# Tuning an antibody against LolB, swap by swap

The target is the outer-membrane lipoprotein LolB from Idiomarina.

Target sequence: MIQRRLFWVYLVVITSLTGCALPTPSEQASSTEVNQRIIDAHQQKLEQLQQWSLSGRMAVIQKQNKERDSFYINWHYQPHQQVIRFSHPLKGQLAKLTVDDSGALLTDSDDQERWAPSADALLYRLLGAAVPFEQLHHWVLGRKTNSLKSVSYHKDGTLAQSTIFHRGQNWQLNWFYDQDKVQTVTLPEQIHLESPVLLIKVQVNEWQ

Starting antibody Fv: VH: EVQLVESGGGLVKPGGSLKLSCAASGFTIGNAFMSWVRQTPEKRLEWVAMIHNKQSFLYYPDSVKGRFTISRDNAKNTLYLQMSSLRSEDTAMYYCARGKKSPYFDYWGQGTLVTVSA VL: DIQMTQSPASQSASLGESVTITCLASQTISSRLAWYQQKPGKSPQLLIYAASNLADGVPSRFSGSGSGTKFSFKISSLQAEDFVSYYCQQYSWEPLTFGGGTKLEIK

This is the structural model for those sequences.
């Protein structure tokens, strides 16, 4: 517990000096009456995305004390390997998370390394909360997984809301899209993962 | 041609100590997940220690934490398990096990028997 | 700790039949699950990793499936040498934990 707070406190101090509030996402009505064929066609397009990079921002909000941590992210995904770099615009790289078949390794700004057999296990040790990270690479694309329950969609067939039960806790998932942006494949602008103790927001600035 | 050969098992009284060795060949133990896994007389498998890569990350379940110490000697390509404060429930066949890329075990030694009894 | 509930504990079958063994994890382990075979008096041998990938040299009659919390291991067309013990193991969370085992016996 104490070690977990020191890591996030360090990140908060840096990001708070740079003005770290994420943009308010575009509101979009959700519906349970969307044609399944439209949903399936969109999901099929998303299944073709097997390698990608994401530039954006992440916020972690601890609901108990209302502490906010935010930082820039560069997320590189390919089968069997993900690398997320967490940074500050003036200080450079703050931490690097590598997730592969061997497990999850975090290297902080002091070159201290922490390892666990999985990203979910590592994040539990660091945050004290069971974050469902292993599926997050699907959800940032708006891709449905079998673990999702009570799924609703926007009128264009994109994911809107869902829940997941993960390690004894319910998480609420919300997907937000930029309705003014022209896209060949519609991808989320922001994603929220919320539990009773934690709110995680991922803001996408650019896909590659 | 990967081989793991355990040694050092035997009969020991409760409260005693024992050091197990595992001689490895066909690979460099410093580049792999190395574990000790024991099998009880009831045939249950229990993982008891793991060491990983150059950072020497060490992992133990609560049942042996503080009593068992995993270590390695890269020059001898040998893994060790130092056991102390032994109890009757530590009686088992002790296997040395390798995880090449992940902590599932693609090679196992033949085991060394540890018996803890009065 | 993640509890691995393996069933059945024992099963009888005849040569040429198919059998299925299951493991339930007390919480999600994604696909980080391995299956082992253990012949009497021998150490375990890896059969399957990542829930569904056959290890090198393992016959195609062995297969695995599942993700999350439910996993299945199947042997198609049982051979005489297959009537031994089988174990699952999760490697998503420390401590690493094994199922209780399944002993497969010939009818």
């Amino acid at each position: 517990m104490i070690q977990r707070r020191l890591f996030w406190v360090y990140l908060v101090v840096i990001t708070s000096l740079t003005g770290c509030a994420l943009p308010t996402p575009s509101e979009q009505a959700s519906s349970t009456e969307v044609n399944q064929r439209i949903i399936d066609a969109h999901q099929q397009k998303l299944e073709q995305l097997q390698q990608w990079s994401l530039s954006g921002r992440m916020a972690v909000i601890q609901k108990q004390n209302k502490e906010r941590d935010s930082f820039y992210i560069n997320w590189h995904y390919q089968p069997h390997q993900q690398v997320i770099r967490f940074s500050h615009p003036l200080k450079g790289q703050l931490a690097k998370l590598t997730v592969d078949d061997s497990g999850a390794l975090l290297t902080d700004s002091d070159d201290q390394e922490r390892w666990a057999p999985s990203a979910d296990a590592l994040l539990y040790r660091l945050l004290g909360a069971a974050v469902p990270f292993e599926q997050l690479h699907h959800w940032v694309l708006g891709r449905k997984t079998n673990s999702l329950k009570s799924v609703s969609y926007h009128k264009d067939g994109t994911l809107a809301q869902s829940t997941i039960f993960h390690r004894g806790q319910n998480w609420q998932l919300n997907w937000f899209y930029d309705q003014d942006k022209v896209q060949t494949v519609t991808l989320p602008e922001q994603i929220h993962l919320e539990s009773p103790v934690l709110l995680i927001k991922v803001q996408v600035n650019e896909w590659q | 041609e990967v081989q793991l050969v355990e040694s050092g098992g035997g009969l020991v009284k409760p409260g005693g100590s024992l050091k197990l060795s595992c001689a490895a060949s066909g690979f460099t133990i410093g580049n792999a997940f190395m574990s000790w896994v024991r099998q009880t007389p009831e045939k249950r498998l229990e993982w008891v220690a793991m060491i990983h890569n150059k950072q020497s990350f060490l992992y133990y379940p609560d049942s042996v934490k503080g009593r068992f110490t995993i270590s390695r000697d890269n020059a001898k390509n040998t893994l060790y398990l130092q056991m102390s404060s032994l109890r009757s429930e530590d009686t088992a066949m002790y296997y040395c096990a390798r995880g090449k890329k992940s902590p599932y075990f693609d090679y196992w030694g033949q085991g060394t028997l540890v018996t803890v009894s009065a | 700790d993640i509890q691995m509930t393996q069933s059945p504990a024992s099963q009888s079958a005849s040569l040429g039949e198919s059998v299925t063994i299951t493991c339930l994890a007390s919480q999600t382990i994604s696909s980080r699950l391995a299956w082992y075979q253990q012949k009497p008096g021998k150490s375990p041998q890896l059969l399957i990793y990542a829930a569904s990938n056959l290890a090198d040299g393992v016959p195609s009659r062995f297969s695995g499936s599942g993700s999350g919390t439910k996993f299945s291991f199947k042997i198609s067309s049982l051979q005489a040498e297959d009537f031994v013990s089988y174990y699952c193991q999760q490697y998503s969370w420390e401590p690493l934990t094994f199922g209780g085992g399944t002993k497969l016996e010939i009818k």

The site on LolB spans a strand surface carrying L105, E113 and W115, a helix carrying D120, A121, Y124 and R125, and nearby loops that include D101, S102, P117, S118, E134 and R167. The heavy chain gathers around the target's W115, while the light chain meets the helix.

All structures and binding outcomes here come from computation, not from measurement. Residues are numbered sequentially along each chain. Each mutant is built on, and compared with, the parent sequence: the best design so far.

## Light-chain R32Q and W93N

Light-chain R32 hydrogen-bonds to the target backbone at D101 and P117, and light-chain W93 lies against the target's D120, A121, Y124 and R167. What happens when R32Q and W93N replace both with amides?

Result: Predicted affinity decreases sharply. The mutant cannot be placed reliably on LolB, so there are no new contacts to read. Losing the broad tryptophan ring is a plausible cause, but either swap could be responsible.

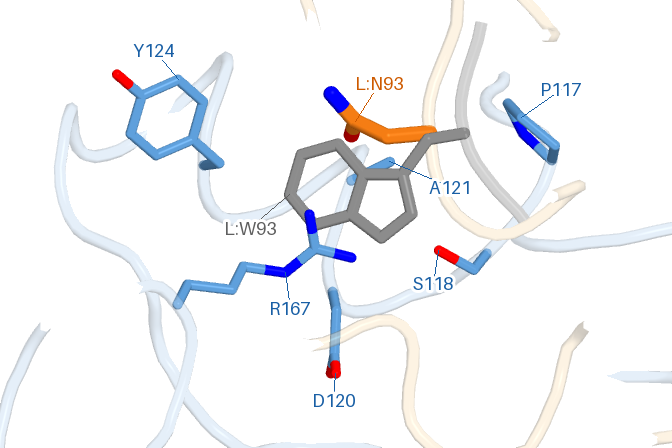
Light-chain W93N, with the old side chain in gray, the new one in orange and target residues, including D120, Y124 and R167, in blue. Throughout, dashed lines are the polar contacts of just the one model drawn; a bond that most other predictions lack is treated as absent in the text.

## Heavy-chain S102D and light-chain Q27S

Heavy-chain S102 hydrogen-bonds to the backbone of target D101, while light-chain Q27 touches and hydrogen-bonds to target R167. How does the complex respond to S102D and Q27S?

Result: Predicted binding is much weaker, and no dependable binding geometry emerges. The new aspartate may repel target D101, and serine may be too short to reach target R167.

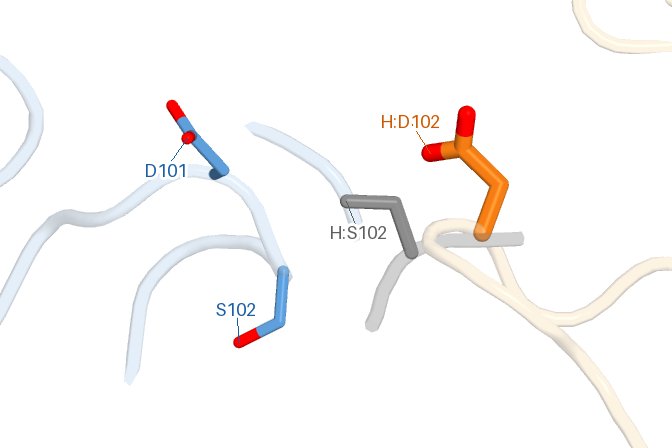
Heavy-chain S102D beside target D101 and S102.

## Heavy-chain N53K

Heavy-chain N53, in CDR-H2, has no consistent contact with LolB. What does the longer, positively charged side chain of N53K do?

Result: Predicted affinity increases, and N53K joins the parent sequence. The lysine only grazes target S102, so direct contacts do not explain the gain. Attraction to this acidic region is one possibility.

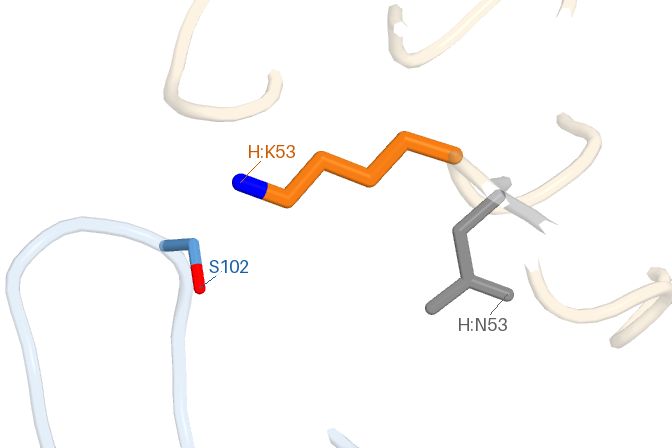
Heavy-chain N53K near target S102.

## Heavy-chain F33M and light-chain S92Y

Heavy-chain F33 rests against target S102 and W115, and light-chain S92 hydrogen-bonds to target S118. What if F33M removes one aromatic ring while S92Y adds another?

Result: The pair is predicted to destabilize the complex and is dropped. Methionine still meets target W115 but loses target S102. Tyrosine keeps a backbone hydrogen bond to target S118, covers target S118, D120 and E134, and hydrogen-bonds to that aspartate. Light-chain E94 also gains contact with target P117. The lost ring may outweigh these additions, though the two effects cannot be separated.

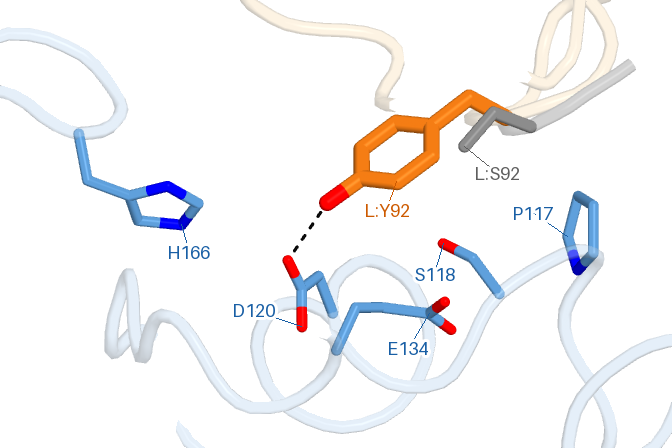
Light-chain S92Y with target S118, D120 and E134.

## Light-chain S30N

Light-chain S30, in CDR-L1, just brushes target E134. Does the extra reach of S30N matter?

Result: Predicted affinity is essentially unchanged, and the parent sequence keeps its serine. Asparagine forms a hydrogen bond to target E134, which may merely replace bonds that both groups would make with water.

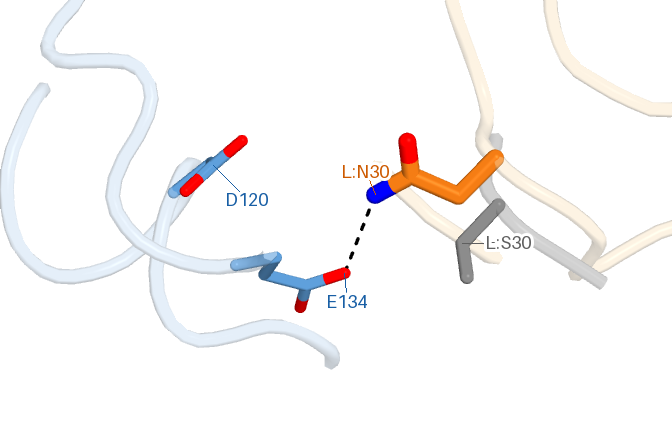
Light-chain S30N beside target D120 and E134.

## Heavy-chain K54N and Q55R

In CDR-H2, heavy-chain K54 makes no lasting target contact, and its neighbor Q55 only skims target E113. What comes of shifting the positive charge along the loop with K54N and Q55R?

Result: The modelled interface improves, and both swaps are carried forward. Heavy-chain N54 stays out of contact, but heavy-chain R55 lies against target L105 and E113 and forms a salt bridge with the glutamate. Arginine's long stem and charged tip seem to suit this mixed patch, although it is not tested alone.

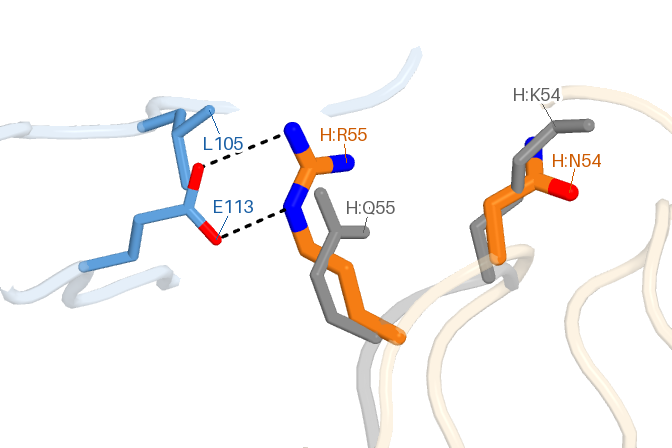
Heavy-chain Q55R and K54N with target L105 and E113.

## Light-chain S92F

Light-chain S92, in CDR-L3, hydrogen-bonds to target S118 through both backbone and side chain. How does S92F, trading the hydroxyl for a ring, fare?

Result: Predicted binding is stronger, so S92F enters the parent sequence. Phenylalanine retains a backbone hydrogen bond to target S118 and spreads over target S118, D120 and E134. Light-chain S30 now also touches and hydrogen-bonds to target E134. Burying more surface probably helps. Tyrosine covers the same residues, so the earlier setback may stem from its hydroxyl or from heavy-chain F33M.

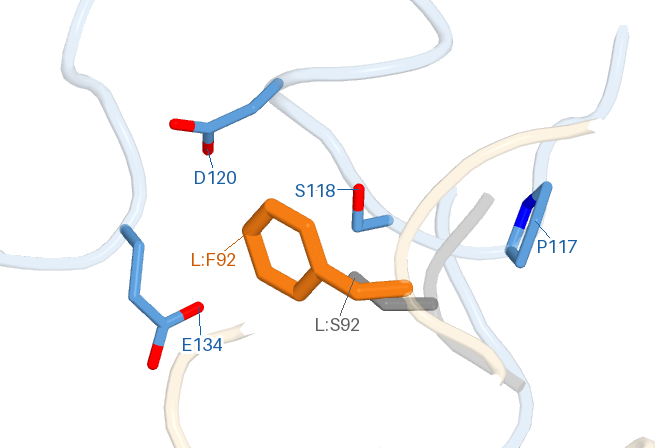
Light-chain S92F among target P117, S118, D120 and E134.

## Heavy-chain F57L and light-chain S30Y

Heavy-chain F57 sits against target L105, E113 and W115, while light-chain S30 engages target E134. What follows when F57L shrinks the first and S30Y enlarges the second?

Result: The combination is expected to enhance affinity, and both swaps are kept. Leucine makes only glancing contact, while tyrosine settles against target E134 and Q135. Heavy-chain P103 now meets target W115, and light-chain R32 exchanges its bond to the target's D101 backbone for a salt bridge with target E134. The gain may come from the tyrosine, the wider rearrangement or both.

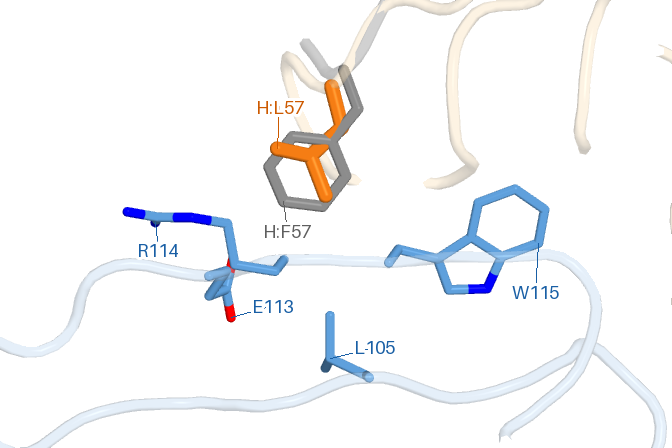
Heavy-chain F57L with target L105, E113 and W115.

## Light-chain R32F

Light-chain R32 now pairs with target E134 and hydrogen-bonds to the backbone of target P117. What is the effect of an uncharged ring here, as in R32F?

Result: Predicted affinity decreases, and arginine stays. Phenylalanine touches target E134 but can make neither polar interaction, which likely accounts for the loss.

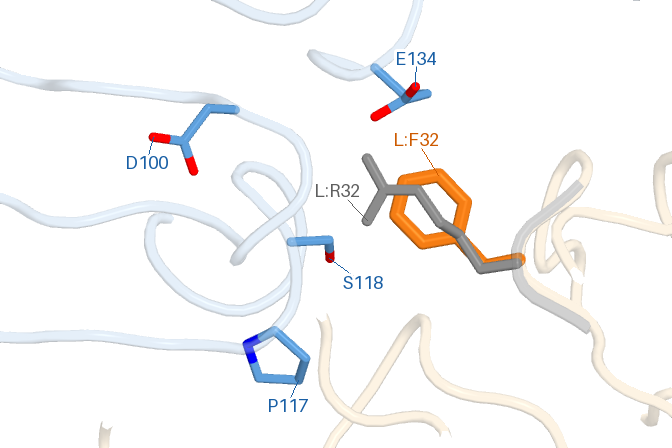
Light-chain R32F near target D100, P117, S118 and E134.

## Light-chain Y30G and W93D

Light-chain Y30 covers target E134 and Q135, and light-chain W93 spans the target's helix and R167. How do Y30G and W93D, a glycine and an acid, compare?

Result: The modelled interface deteriorates, and neither swap is kept. Glycine has no steady contact. Aspartate touches target A121 and forms a salt bridge with target R125, but gives up target D120, Y124 and R167. Light-chain F92 also loses target E134. The new charge pair apparently cannot make up for two missing aromatic side chains.

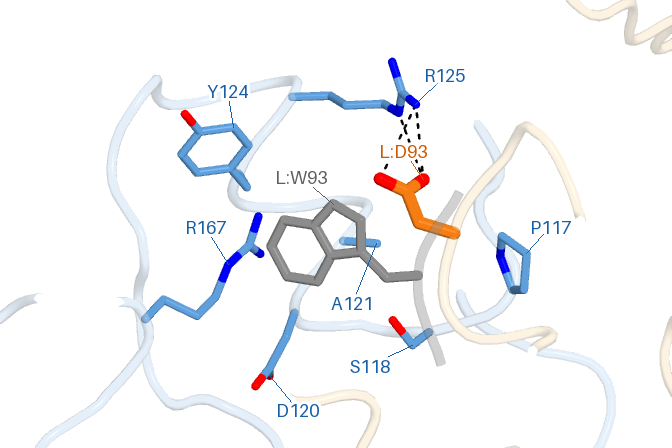
Light-chain W93D with target A121, Y124, R125 and R167.

## Light-chain T28I and Y30R

Light-chain T28 lightly brushes target H166, close to where light-chain Y30 meets target E134 and Q135. What do a hydrophobic T28I and a positive Y30R bring?

Result: These swaps are expected to reduce affinity, so the parent sequence stands. Isoleucine only grazes target F165 and H166, while arginine forms a salt bridge with target E134. Elsewhere, light-chain W93 loses target Y124, light-chain Q27 loses its hydrogen bond to target R167, and heavy-chain P103 loses target W115. Those changes may cost more than the bridge provides.

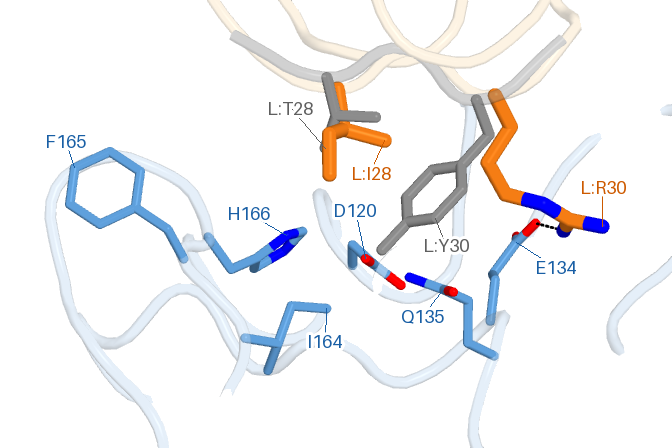
Light-chain Y30R and T28I near target E134, Q135, F165 and H166.

## Heavy-chain S102H

Heavy-chain S102, in CDR-H3, hydrogen-bonds to the target's D101 backbone. What changes with the bulkier S102H?

Result: Predicted binding is weaker, and serine remains. Histidine keeps the hydrogen bond and adds packing against target D101, so the contacts offer no clear explanation. Its bulk may be awkward here.

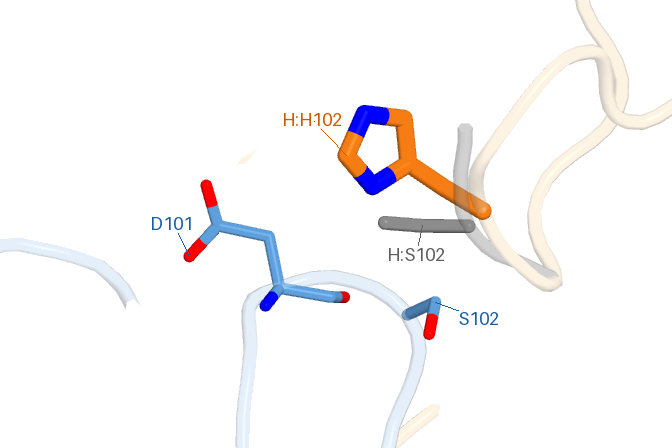
Heavy-chain S102H beside target D101 and S102.

## Heavy-chain F33P

Heavy-chain F33, in CDR-H1, leans on target S102 and W115. How does the antibody take to F33P?

Result: Predicted affinity decreases steeply, and the swap is discarded. No reliable bound arrangement is found. Proline removes the aromatic ring and constrains the backbone, and either could disturb the fit around target W115.

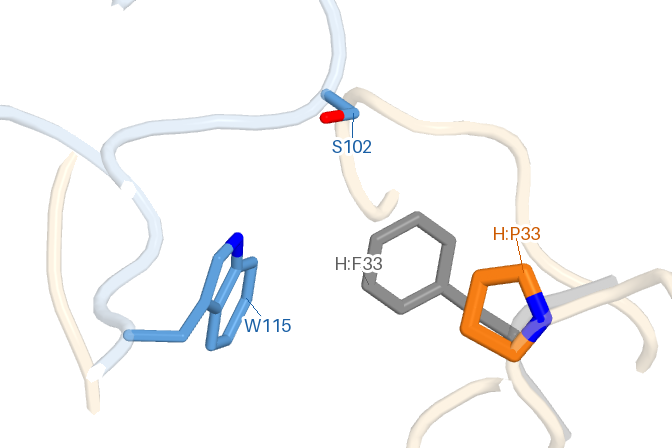
Heavy-chain F33P laid onto the parent sequence's pose, with target S102 and W115.

## Heavy-chain S102T and light-chain F92L

Heavy-chain S102 bonds to the target's D101 backbone, and light-chain F92 covers target S118, D120 and E134. Where do two conservative swaps, S102T and F92L, lead?

Result: The pair is predicted to destabilize the complex greatly and is left behind. Threonine touches target D101 without the hydrogen bond, and leucine holds target S118 but loses target D120 and E134. New hydrogen bonds elsewhere, to target S102 and D120, apparently cannot compensate. Precise shape seems to matter at one or both positions.

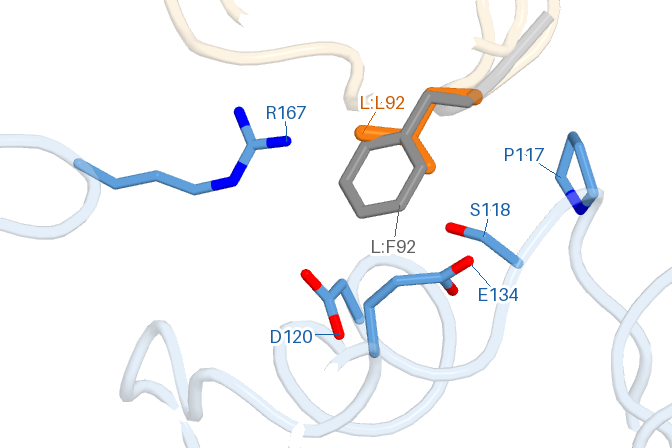
Light-chain F92L with target S118, D120 and E134.

## Light-chain Y91P

Light-chain Y91, in CDR-L3, makes only faint contact with target P117. What does Y91P do?

Result: Predicted binding is weaker, so tyrosine is retained. Proline makes the same faint contact, but heavy-chain S102 loses its bond to target D101 and heavy-chain P103 loses target W115. This suggests that the tyrosine helps position CDR-H3.

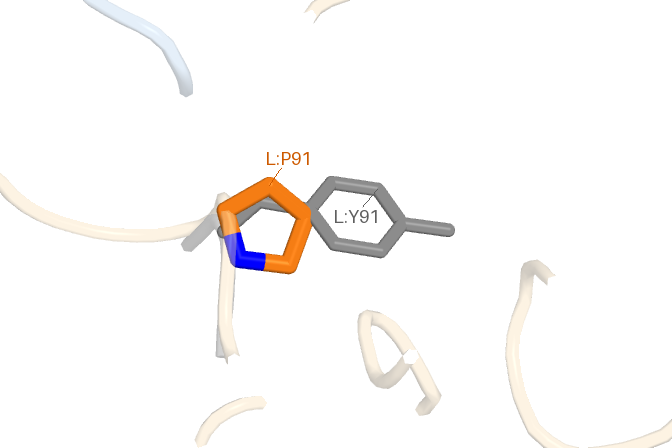
Light-chain Y91P, with no target residue close enough to be drawn.

## The final design

The best design carries heavy-chain N53K, K54N, Q55R and F57L with light-chain S30Y and S92F. Its predicted binding is far stronger than the starting antibody's, and its interface is modelled with confidence.

Final sequence: VH: EVQLVESGGGLVKPGGSLKLSCAASGFTIGNAFMSWVRQTPEKRLEWVAMIHKNRSLLYYPDSVKGRFTISRDNAKNTLYLQMSSLRSEDTAMYYCARGKKSPYFDYWGQGTLVTVSA VL: DIQMTQSPASQSASLGESVTITCLASQTIYSRLAWYQQKPGKSPQLLIYAASNLADGVPSRFSGSGSGTKFSFKISSLQAEDFVSYYCQQYFWEPLTFGGGTKLEIK

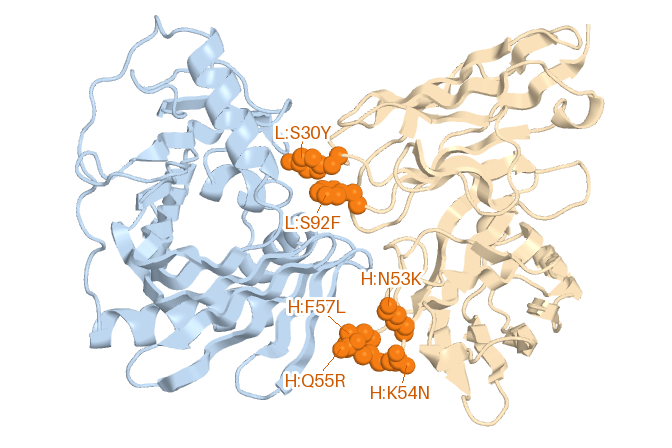
The final complex, with LolB in pale blue, the antibody in pale orange and side chains that differ from the start as orange spheres.

## What LolB wants from a binder

The predictions favor surrounding target W115 with aromatic and nonpolar side chains, here heavy-chain F33, M50, H52, Y59 and P103. Nearby, they favor lysine at heavy-chain 53 and a small serine at heavy-chain 102 to bond with the target's D101 backbone.

On the light chain, they favor broad rings: F92 over target S118, D120 and E134 and, on evidence from paired swaps, W93 against the helix and Y30 against target E134 and Q135. Complementary charges complete the modelled interface, with heavy-chain R55 facing target E113, light-chain R32 facing target E134 and light-chain E94 facing target R125.

The predictions argue against proline at heavy-chain 33 or light-chain 91, larger side chains at heavy-chain 102, and removing the arginine at light-chain 32. They also disfavor giving up the light-chain rings, even when a new salt bridge appears in their place.